# A helical minibinder against a DivIVA domain-containing protein

A lone histidine marks the point where this target changes character. Before it lie helices rich in leucine and other aliphatic residues, and after it runs a long stretch crowded with glutamate and arginine. The target is a DivIVA domain-containing protein from a Planctomycetota bacterium, and the sequence may represent just one domain.

Target: MDLPTSQAIRDVIGSLKGRLSQADYEKVAPLLSELVALLQRAHEEERKQLRAERAVLEREREAVSLARRGLESEREALAKEREVIEREKRVAQRWRDADVALADAREAAPPDGSA

Starting binder: SLKKLKKEKQKKASKKYQEKVKKKAKKVIDKIMDKIAKALGGNPDYIEFIKDFHDELLKLVKKVDD

Here is the predicted structure of the unmutated complex.
Amino acid sequence: MDLPTSQAIRDVIGSLKGRLSQADYEKVAPLLSELVALLQRAHEEERKQLRAERAVLEREREAVSLARRGLESEREALAKEREVIEREKRVAQRWRDADVALADAREAAPPDGSA
Amino acid sequence: SLKKLKKEKQKKASKKYQEKVKKKAKKVIDKIMDKIAKALGGNPDYIEFIKDFHDELLKLVKKVDD
């Protein structure tokens, strides 16, 4: 968005100049120059502030994106850890099943001592 | 729909920027017009000129919306 250009302001000044005496115009002329400068400064100050706000928002978006990636990496690590635990549980169960099978086989074995 | 939401945020930011610029421009115009009135010594012959000039400057600020 643009403030009135220096030319638009000068056009308004030119259209009104003839309504002042030369002496009165000379009294006002420095104030007209100040007006142009102040309007230009106001526009530049707001533009700088808008740029600063956009920069902060971009940094915040980048921080959130990085945090999301960290959480996904942590989720992956926990999933792998869970897999290891489940694998260990399965191995432990196989050993218990083998122990039961050995005990069952010994009890069902032909009675060498019985007979 | 993410493009649409992004465009809406950009329009909202641009409108907020326009409002700030207009508010500051109006303050500058009001301040300078007070100084011009003082520089002309409160001469009643210039009352209409000061009003007309002030109004023309405010029209330029409003025109920025268009």
């Amino acid at each position: 968005m643009d403030l009135p250009t220096s030319q638009a302001i000068r056009d308004v000044i030119g259209s009104l100049k003839g309504r002042l005496s030369q002496a009165d115009y000379e009294k006002v002329a420095p104030l007209l120059s100040e007006l142009v400068a102040l309007l230009q400064r106001a526009h530049e100050e707001e533009r700088k502030q808008l740029r600063a706000e956009r920069a902060v928002l971009e940094r915040e978006r980048e921080a959130v994106s990085l945090a999301r990636r960290g959480l996904e990496s942590e989720r992956e690590a926990l999933a792998k850890e869970r897999e290891v635990i489940e694998r260990e549980k399965r191995v432990a169960q196989r050993w218990r099943d083998a122990d039961v099978a050995l005990a069952d086989a010994r009890e069902a074995a032909p009675p060498d001592g019985s007979a | 729909s993410l493009k649409k939401l992004k465009k809406e945020k950009q329009k909202k930011a641009s409108k907020k920027y326009q409002e700030k610029v207009k508010k500051k421009a109006k303050k500058v115009i009001d301040k300078i017009m007070d100084k011009i009135a003082k520089a002309l010594g409160g001469n009643p012959d210039y009352i209409e000129f000061i009003k007309d000039f002030h109004d023309e400057l405010l029209k330029l600020v409003k025109k920025v919306d268009d």

All structures and binding outcomes here come from computational prediction, and none is measured in an assay.

The binder has 66 residues and two helices. The first runs along the target from L50 back to D24, while the second lies against the stretch from P4 to D24. Substitutions are always in the binder. Each mutant is built on and compared with the reference, the best design so far, which at first is the starting binder.

## V to H at position 28, I to E at 32, L to I at 40

This mutant is predicted to destabilize the complex severely, and it has no reliable pose. In the reference, V28 rests on target L38 and L39, I32 on target L31, E34 and L35, and L40 on target D24 and V28. Histidine and glutamate bring polar groups to a largely hydrophobic surface, a plausible cost, though the three effects cannot be separated.

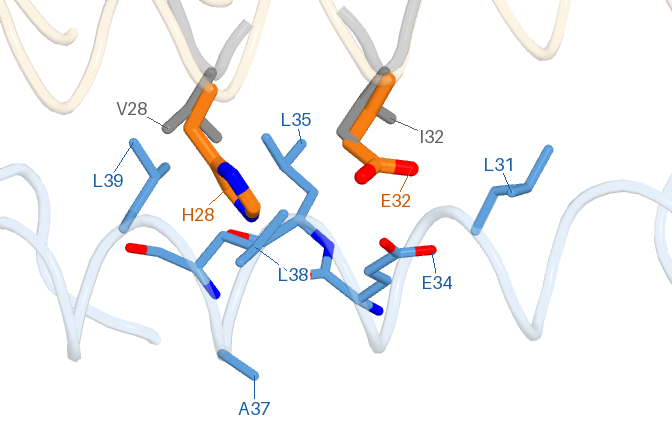
I to E at 32 and V to H at 28, overlaid on the reference pose near target L31, L35, L38 and L39, with old side chains gray, new ones orange and target residues blue. Throughout, dashed lines are the polar contacts of just the one model drawn; the description keeps to bonds found in a majority of the models.

## K to A at position 24, I to E at 36, Y to I at 46

A large destabilization is predicted, and the binder shifts. A24 gives up the lysine's contact with target A42 and its salt bridge to target E45. E36 keeps target L31 but loses V28. I46 touches target D24 and V28, but loses L20 and has no hydroxyl to hydrogen-bond with D24.

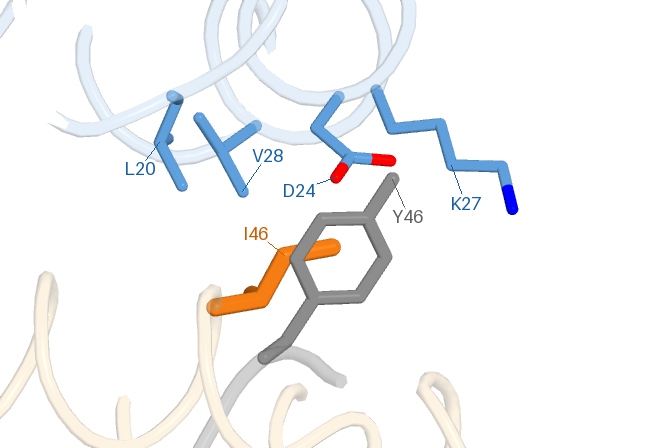
Y to I at 46 near target L20, D24 and V28, with the old binder overlaid on the new pose.

## Q to M at position 18, K to F at 24

The pair is predicted to destabilize the complex. M18 trades target M1 for E46 and Q49, while F24 finds no lasting partner in place of target A42 and E45. The lost salt bridge may matter more than the methionine's new contacts.

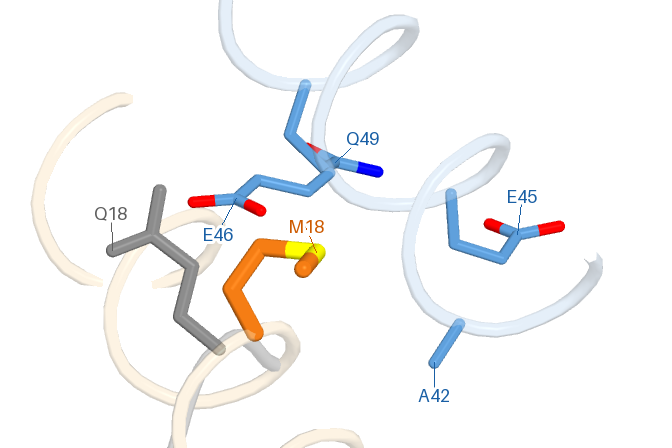
Q to M at 18 near target E46 and Q49, with the old binder overlaid on the new pose.

## Q to R at position 18, E to A at 48

Predicted stability is essentially unchanged. R18 loses the contact with target M1, and A48 drops a glancing one with target R19. Both contacts appear dispensable.

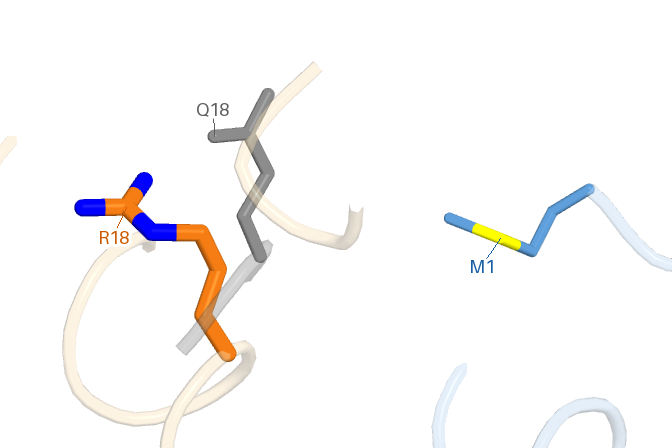
Q to R at 18, shown with target M1.

## K to R at position 22, I to T at 32, L to N at 40

Together these are predicted to destabilize the complex greatly, leaving its arrangement uncertain. Binder K22 has no regular partner, so suspicion falls on the other two substitutions. Threonine places a hydroxyl where I32 meets target L31 and L35, and asparagine places an amide where L40 meets target V28. Such groups are costly to bury without hydrogen-bond partners.

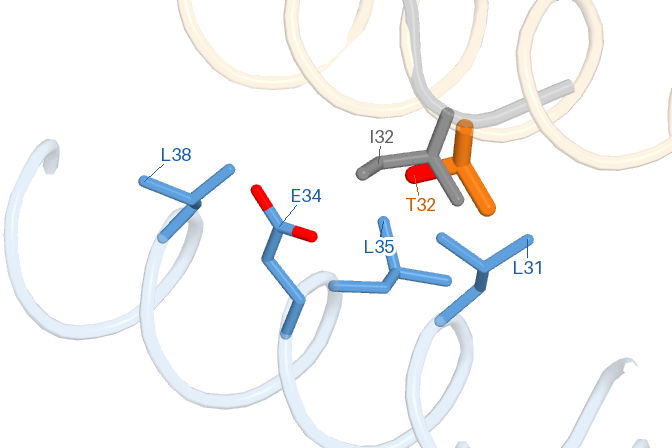
I to T at 32, overlaid on the reference pose beside target L31, E34 and L35.

## V to E at position 28, K to Y at 35

Again the prediction is a steep loss of stability, with no dependable pose. Glutamate would bring a charge against target L38 and L39, where the valine sits. Tyrosine might preserve the lysine's contact with target L31, but cannot form its salt bridge to target E34. Either change could contribute.

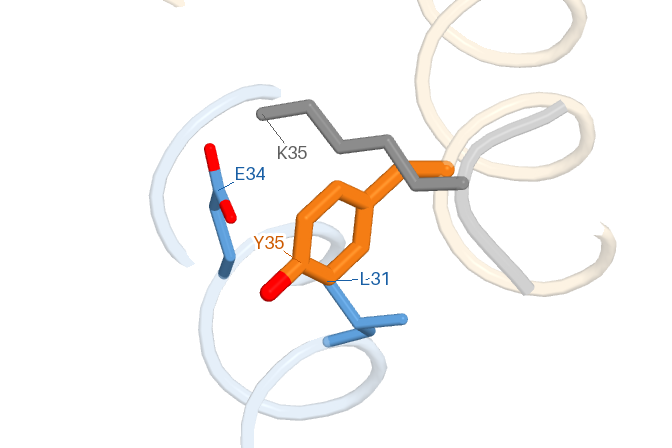
K to Y at 35, overlaid on the reference pose beside target L31 and E34.

## Y to V at position 17, V to I at 28

This mutant is predicted to stabilize the complex and becomes the reference. V17 keeps target E46 and L50 and exchanges R47 for Q49. I28 offers target L38 and L39 one more carbon while remaining nonpolar.

Elsewhere, binder K9 gains target L57 and a salt bridge to E60, binder Y46 hydrogen-bonds to the backbone of target S21, and binder K20 leaves target E46. These distant changes suggest that the binder settles differently along its length, though neither substitution can be credited alone.

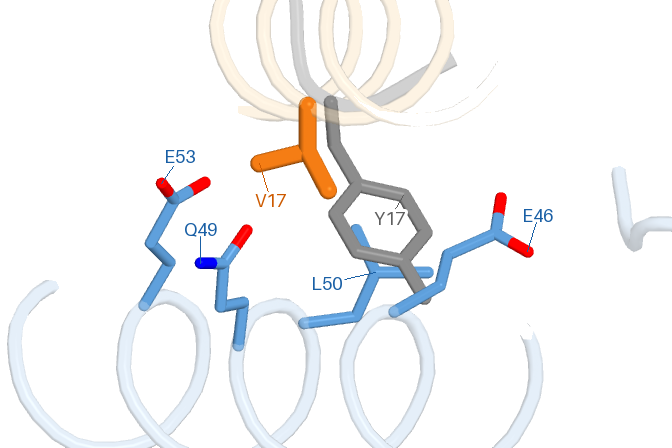
Y to V at 17 near target E46, Q49 and L50, with the old binder overlaid on the new pose.

## K to Q at position 20, I to N at 36, F to K at 49

The complex is predicted to be strongly destabilized, and the binder cannot be placed with confidence. Binder K20 only grazes target Q49. By contrast, I36 lies on target V28 and L31, and F49 on target L16, R19 and L20. Making both polar probably spoils this packing, and K49 would also bring a positive charge near the target's arginine.

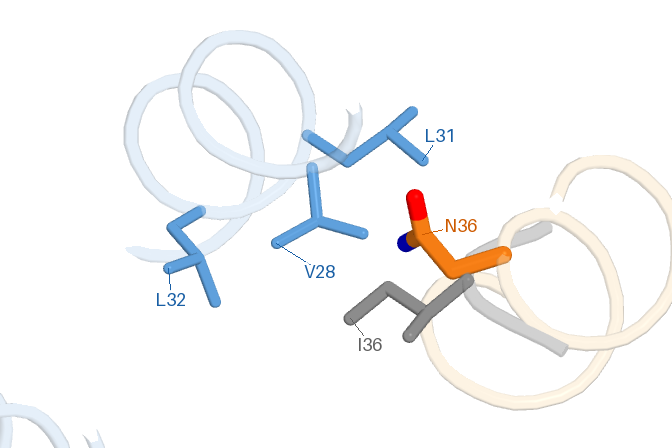
I to N at 36, overlaid on the reference pose beside target V28, L31 and L32.

## V to F at position 21, L to I at 60

These substitutions are predicted to stabilize the complex, and both pass into the reference. F21 leaves target L3, keeps E46 and reaches A42 and H43, the lone histidine. A broad ring plausibly covers this patch better than valine does. I60 retains target A8 and I9 while releasing P4 and V12.

Binder I29 gains target L39, and binder L57 moves from target L35 to I9. The net gain comes despite the loss of the salt bridge between binder D52 and target R19.

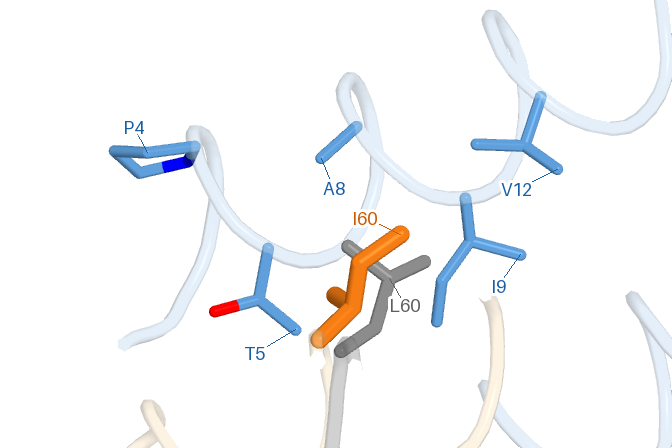
L to I at 60 among target P4, A8, I9 and V12.

## K to P at position 6, I to V at 32

The mutant is predicted to be about as stable as the reference, which stays. P6 still touches target R61 and removes a nearby like charge, although proline can disturb a helix. V32 loses target E34 but holds L31 and L35, so a smaller nonpolar side chain seems acceptable here.

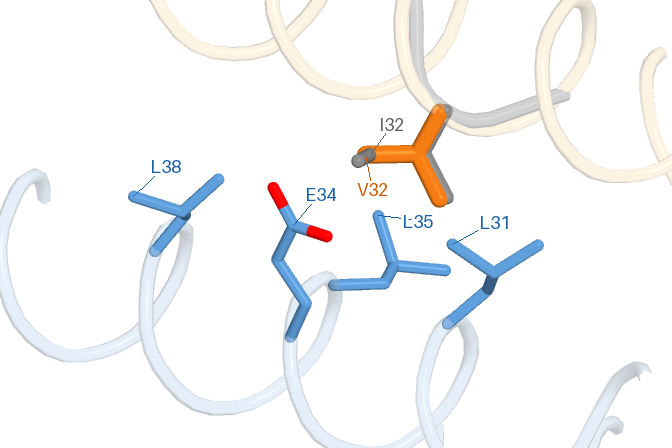
I to V at 32 beside target L31, E34 and L35.

## K to E at position 35, F to R at 53, E to R at 56

This combination is predicted to destabilize the complex sharply, with a change of pose. R53 keeps target V12 and hydrogen-bonds to S15, but abandons the phenylalanine's other partners, I13, L16 and L32. R56 stays on target V12, and E35 only brushes target K27, V28 and L31. One hydrogen bond is probably poor compensation for a charge at this hydrophobic patch.

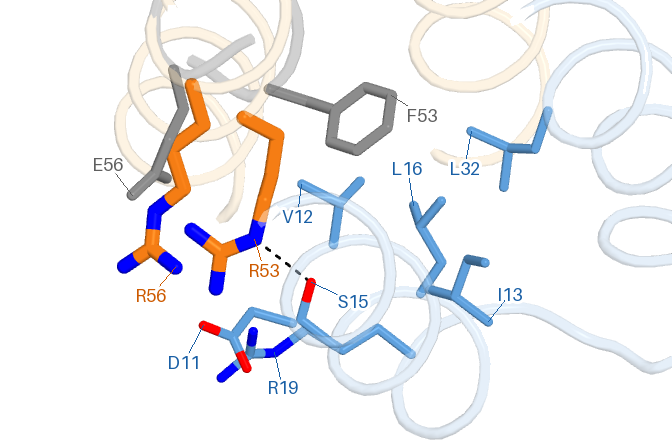
F to R at 53 and E to R at 56 near target V12, I13, S15 and L16.

## L to E at position 40, I to T at 60, V to P at 64

Predicted stability falls far below the reference, and no trustworthy pose emerges. E40 would put a carboxylate beside target D24 and V28, risking both repulsion and poor packing. T60 makes the contact with target A8 and I9 more polar, and P64 constrains the loop that touches target T5. Their separate costs are unknown.

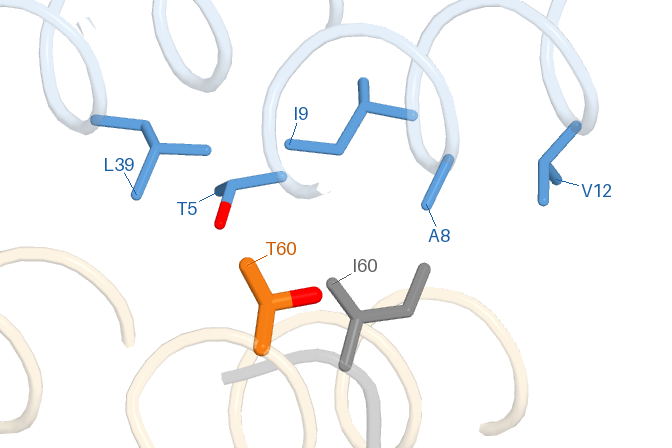
I to T at 60, overlaid on the reference pose near target A8 and I9.

## F to W at position 21, I to V at 29

No appreciable change in stability is predicted. W21 keeps target A42, H43 and E46 and adds M1 and L39, so there is room for a larger ring. V29 loses target L39 and only skims L35, while binder V17 loses target Q49. Gains and losses may cancel, and the reference stands.

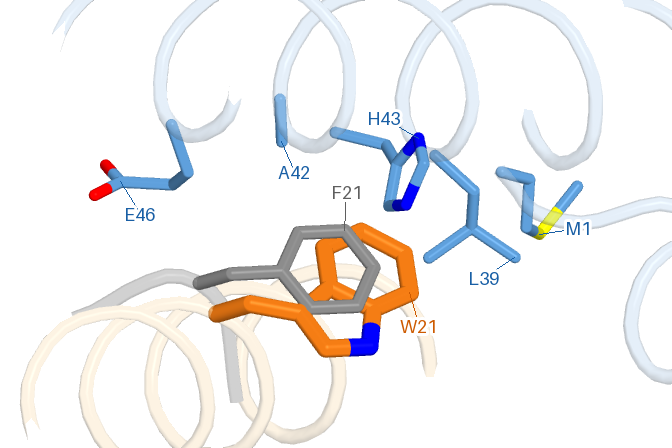
F to W at 21 among target M1, L39, A42, H43 and E46.

## Q to H at position 10, L to F at 57

The predicted effect is neutral, so neither substitution is kept. H10 adds target E53 to its contact with target L57. Binder F57 extends from target I9 and V12 to I13 and L35, but neighboring F53 loses target I13 and L32 while gaining S15. The two rings may be competing for one surface.

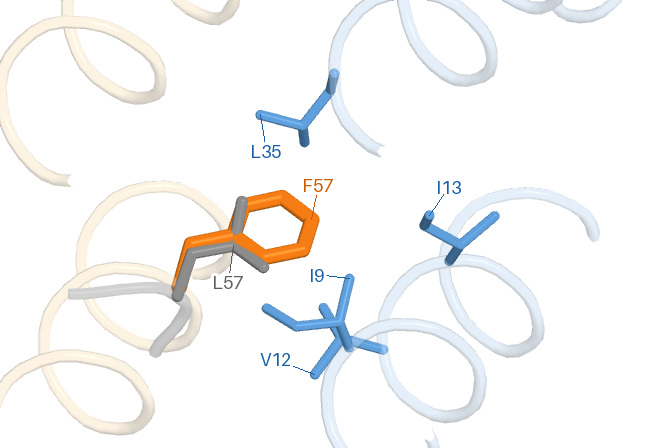
L to F at 57 against target I9, V12, I13 and L35.

## S to A at position 14, I to W at 28, L to F at 40

This mutant is predicted to destabilize the complex. A14, like the serine, scarcely reaches target L50. W28 keeps target L38 but loses L39, and F40 adds target K27 to D24 and V28. Binder I29 and Y46 lose target L39 and L20 respectively, suggesting that the added bulk disturbs neighboring packing.

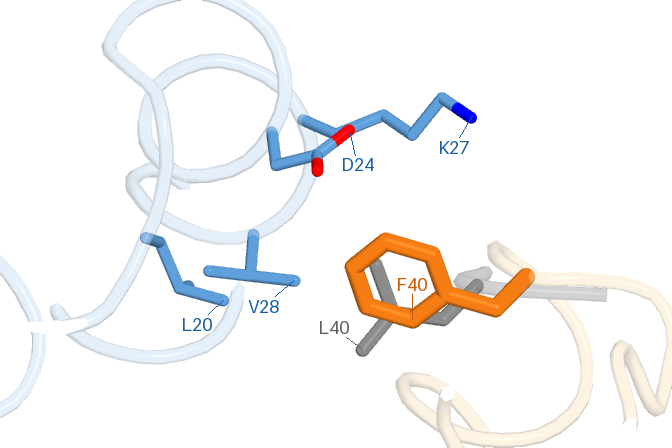
L to F at 40 beside target D24, K27 and V28.

## K to E at position 9, F to L at 21, I to S at 29

A major loss of stability is predicted, with the binder's placement unresolved. E9 would face target E60 with a like charge instead of a salt bridge. L21 removes the ring from target A42, H43 and E46, and S29 substitutes a small polar group at target L39. Valine at 21 supports a pose in earlier designs, so ring loss alone is an unlikely explanation.

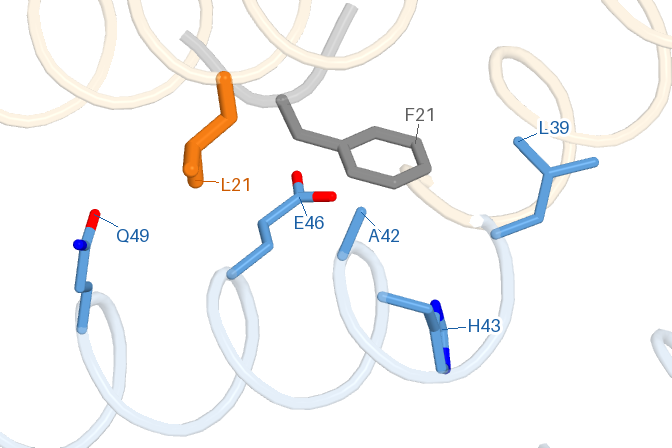
F to L at 21, overlaid on the reference pose near target A42, H43 and E46.

## V to I at position 17, K to L at 22, K to R at 35

These are predicted to leave stability much as it is, and are not retained. I17 adds target E53 to its partners, and L22 stays out of the interface. R35 keeps target L31 and restores a salt bridge to E34 that the reference lacks. The contacts do not explain why these additions bring no gain.

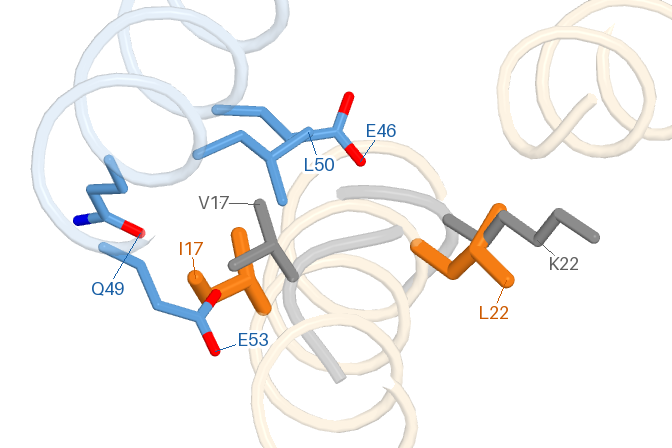
V to I at 17 and K to L at 22, shown with target E46, Q49, L50 and E53.

## F to Y at position 21, F to A at 53, L to F at 57

The three together are predicted to stabilize the complex, giving a new reference. Y21 preserves the ring's contacts with target A42, H43 and E46. A53 keeps only target L16, while F57 covers target I9, V12, I13 and L35. Binder I36 gains target L32 and binder L40 gains target L20, although binder V64 leaves target T5.

F57 brings no predicted benefit in the earlier mutant that retains F53. Shrinking position 53 may therefore let the new ring seat properly, but the tyrosine could also contribute.

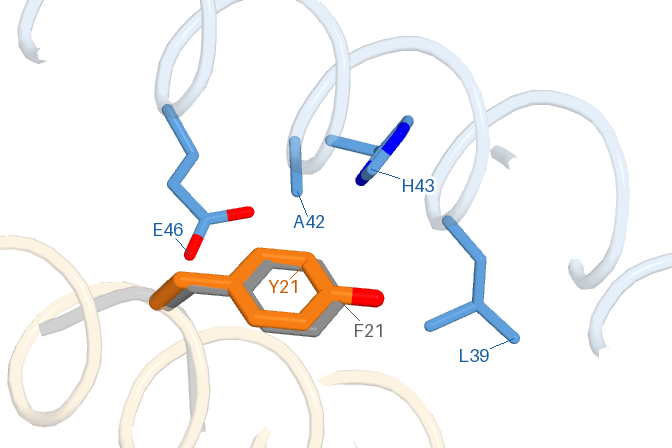
F to Y at 21 beside target A42, H43 and E46.

## S to A at position 14, V to M at 61

Stability is predicted to hold roughly level, leaving the reference in place. A14 remains at the fringe of target L50. M61 reaches target I9 and L39, where the valine has no steady partner, yet the extra packing brings no evident benefit.

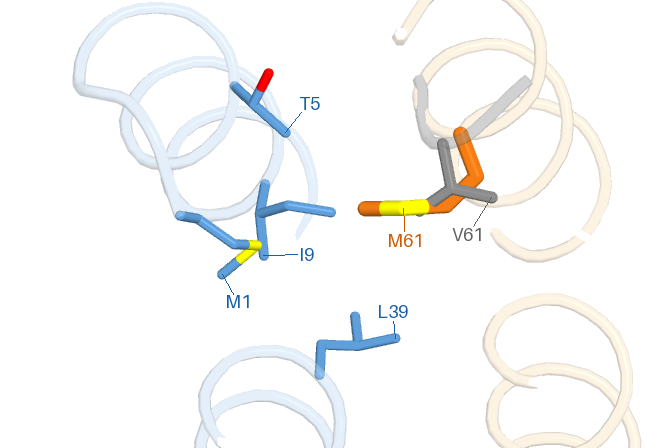
V to M at 61 near target I9 and L39.

## The final design

The best design is the last reference, which differs from the start by carrying V17, Y21, I28, A53, F57 and I60. It is predicted to form a much more stable complex than the starting binder, and its interface is modelled with confidence.

Final binder: SLKKLKKEKQKKASKKVQEKYKKKAKKIIDKIMDKIAKALGGNPDYIEFIKDAHDEFLKIVKKVDD

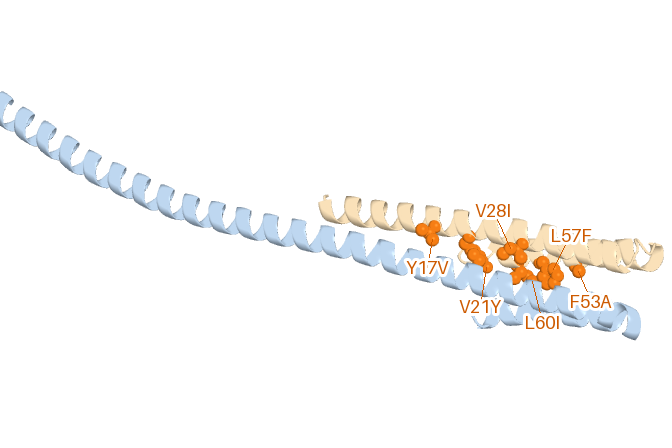
The whole final complex, with the target pale blue, the binder pale orange and the side chains that differ from the start as orange spheres.

## What this target asks of a binder

The predictions favor a continuous aliphatic face at binder positions 28, 29, 32, 36 and 40, laid over the target's leucines and valine from L20 to L39. Isoleucine and leucine suit it, and valine is tolerated at 29 and 32. Farther along the target, they favor valine or isoleucine at binder position 17, against L50, and an aromatic ring at 21, against A42 and H43.

On the binder's second helix, the favored arrangement has Y46 hydrogen-bonded to target D24, F49 over target L16 and L20, and I60 on target A8 and I9. A small residue at 53 accompanies a phenylalanine at 57, which spans target I9, V12, I13 and L35. At the margins, the best design retains binder K9 opposite target E60 and binder K24 on target A42.

The predictions argue against polar or charged groups within the hydrophobic face, against large rings at 28 and 40 together, and against acids facing target D24 or E60. Because the substitutions come in groups, these preferences are firmer as a pattern than at any single position.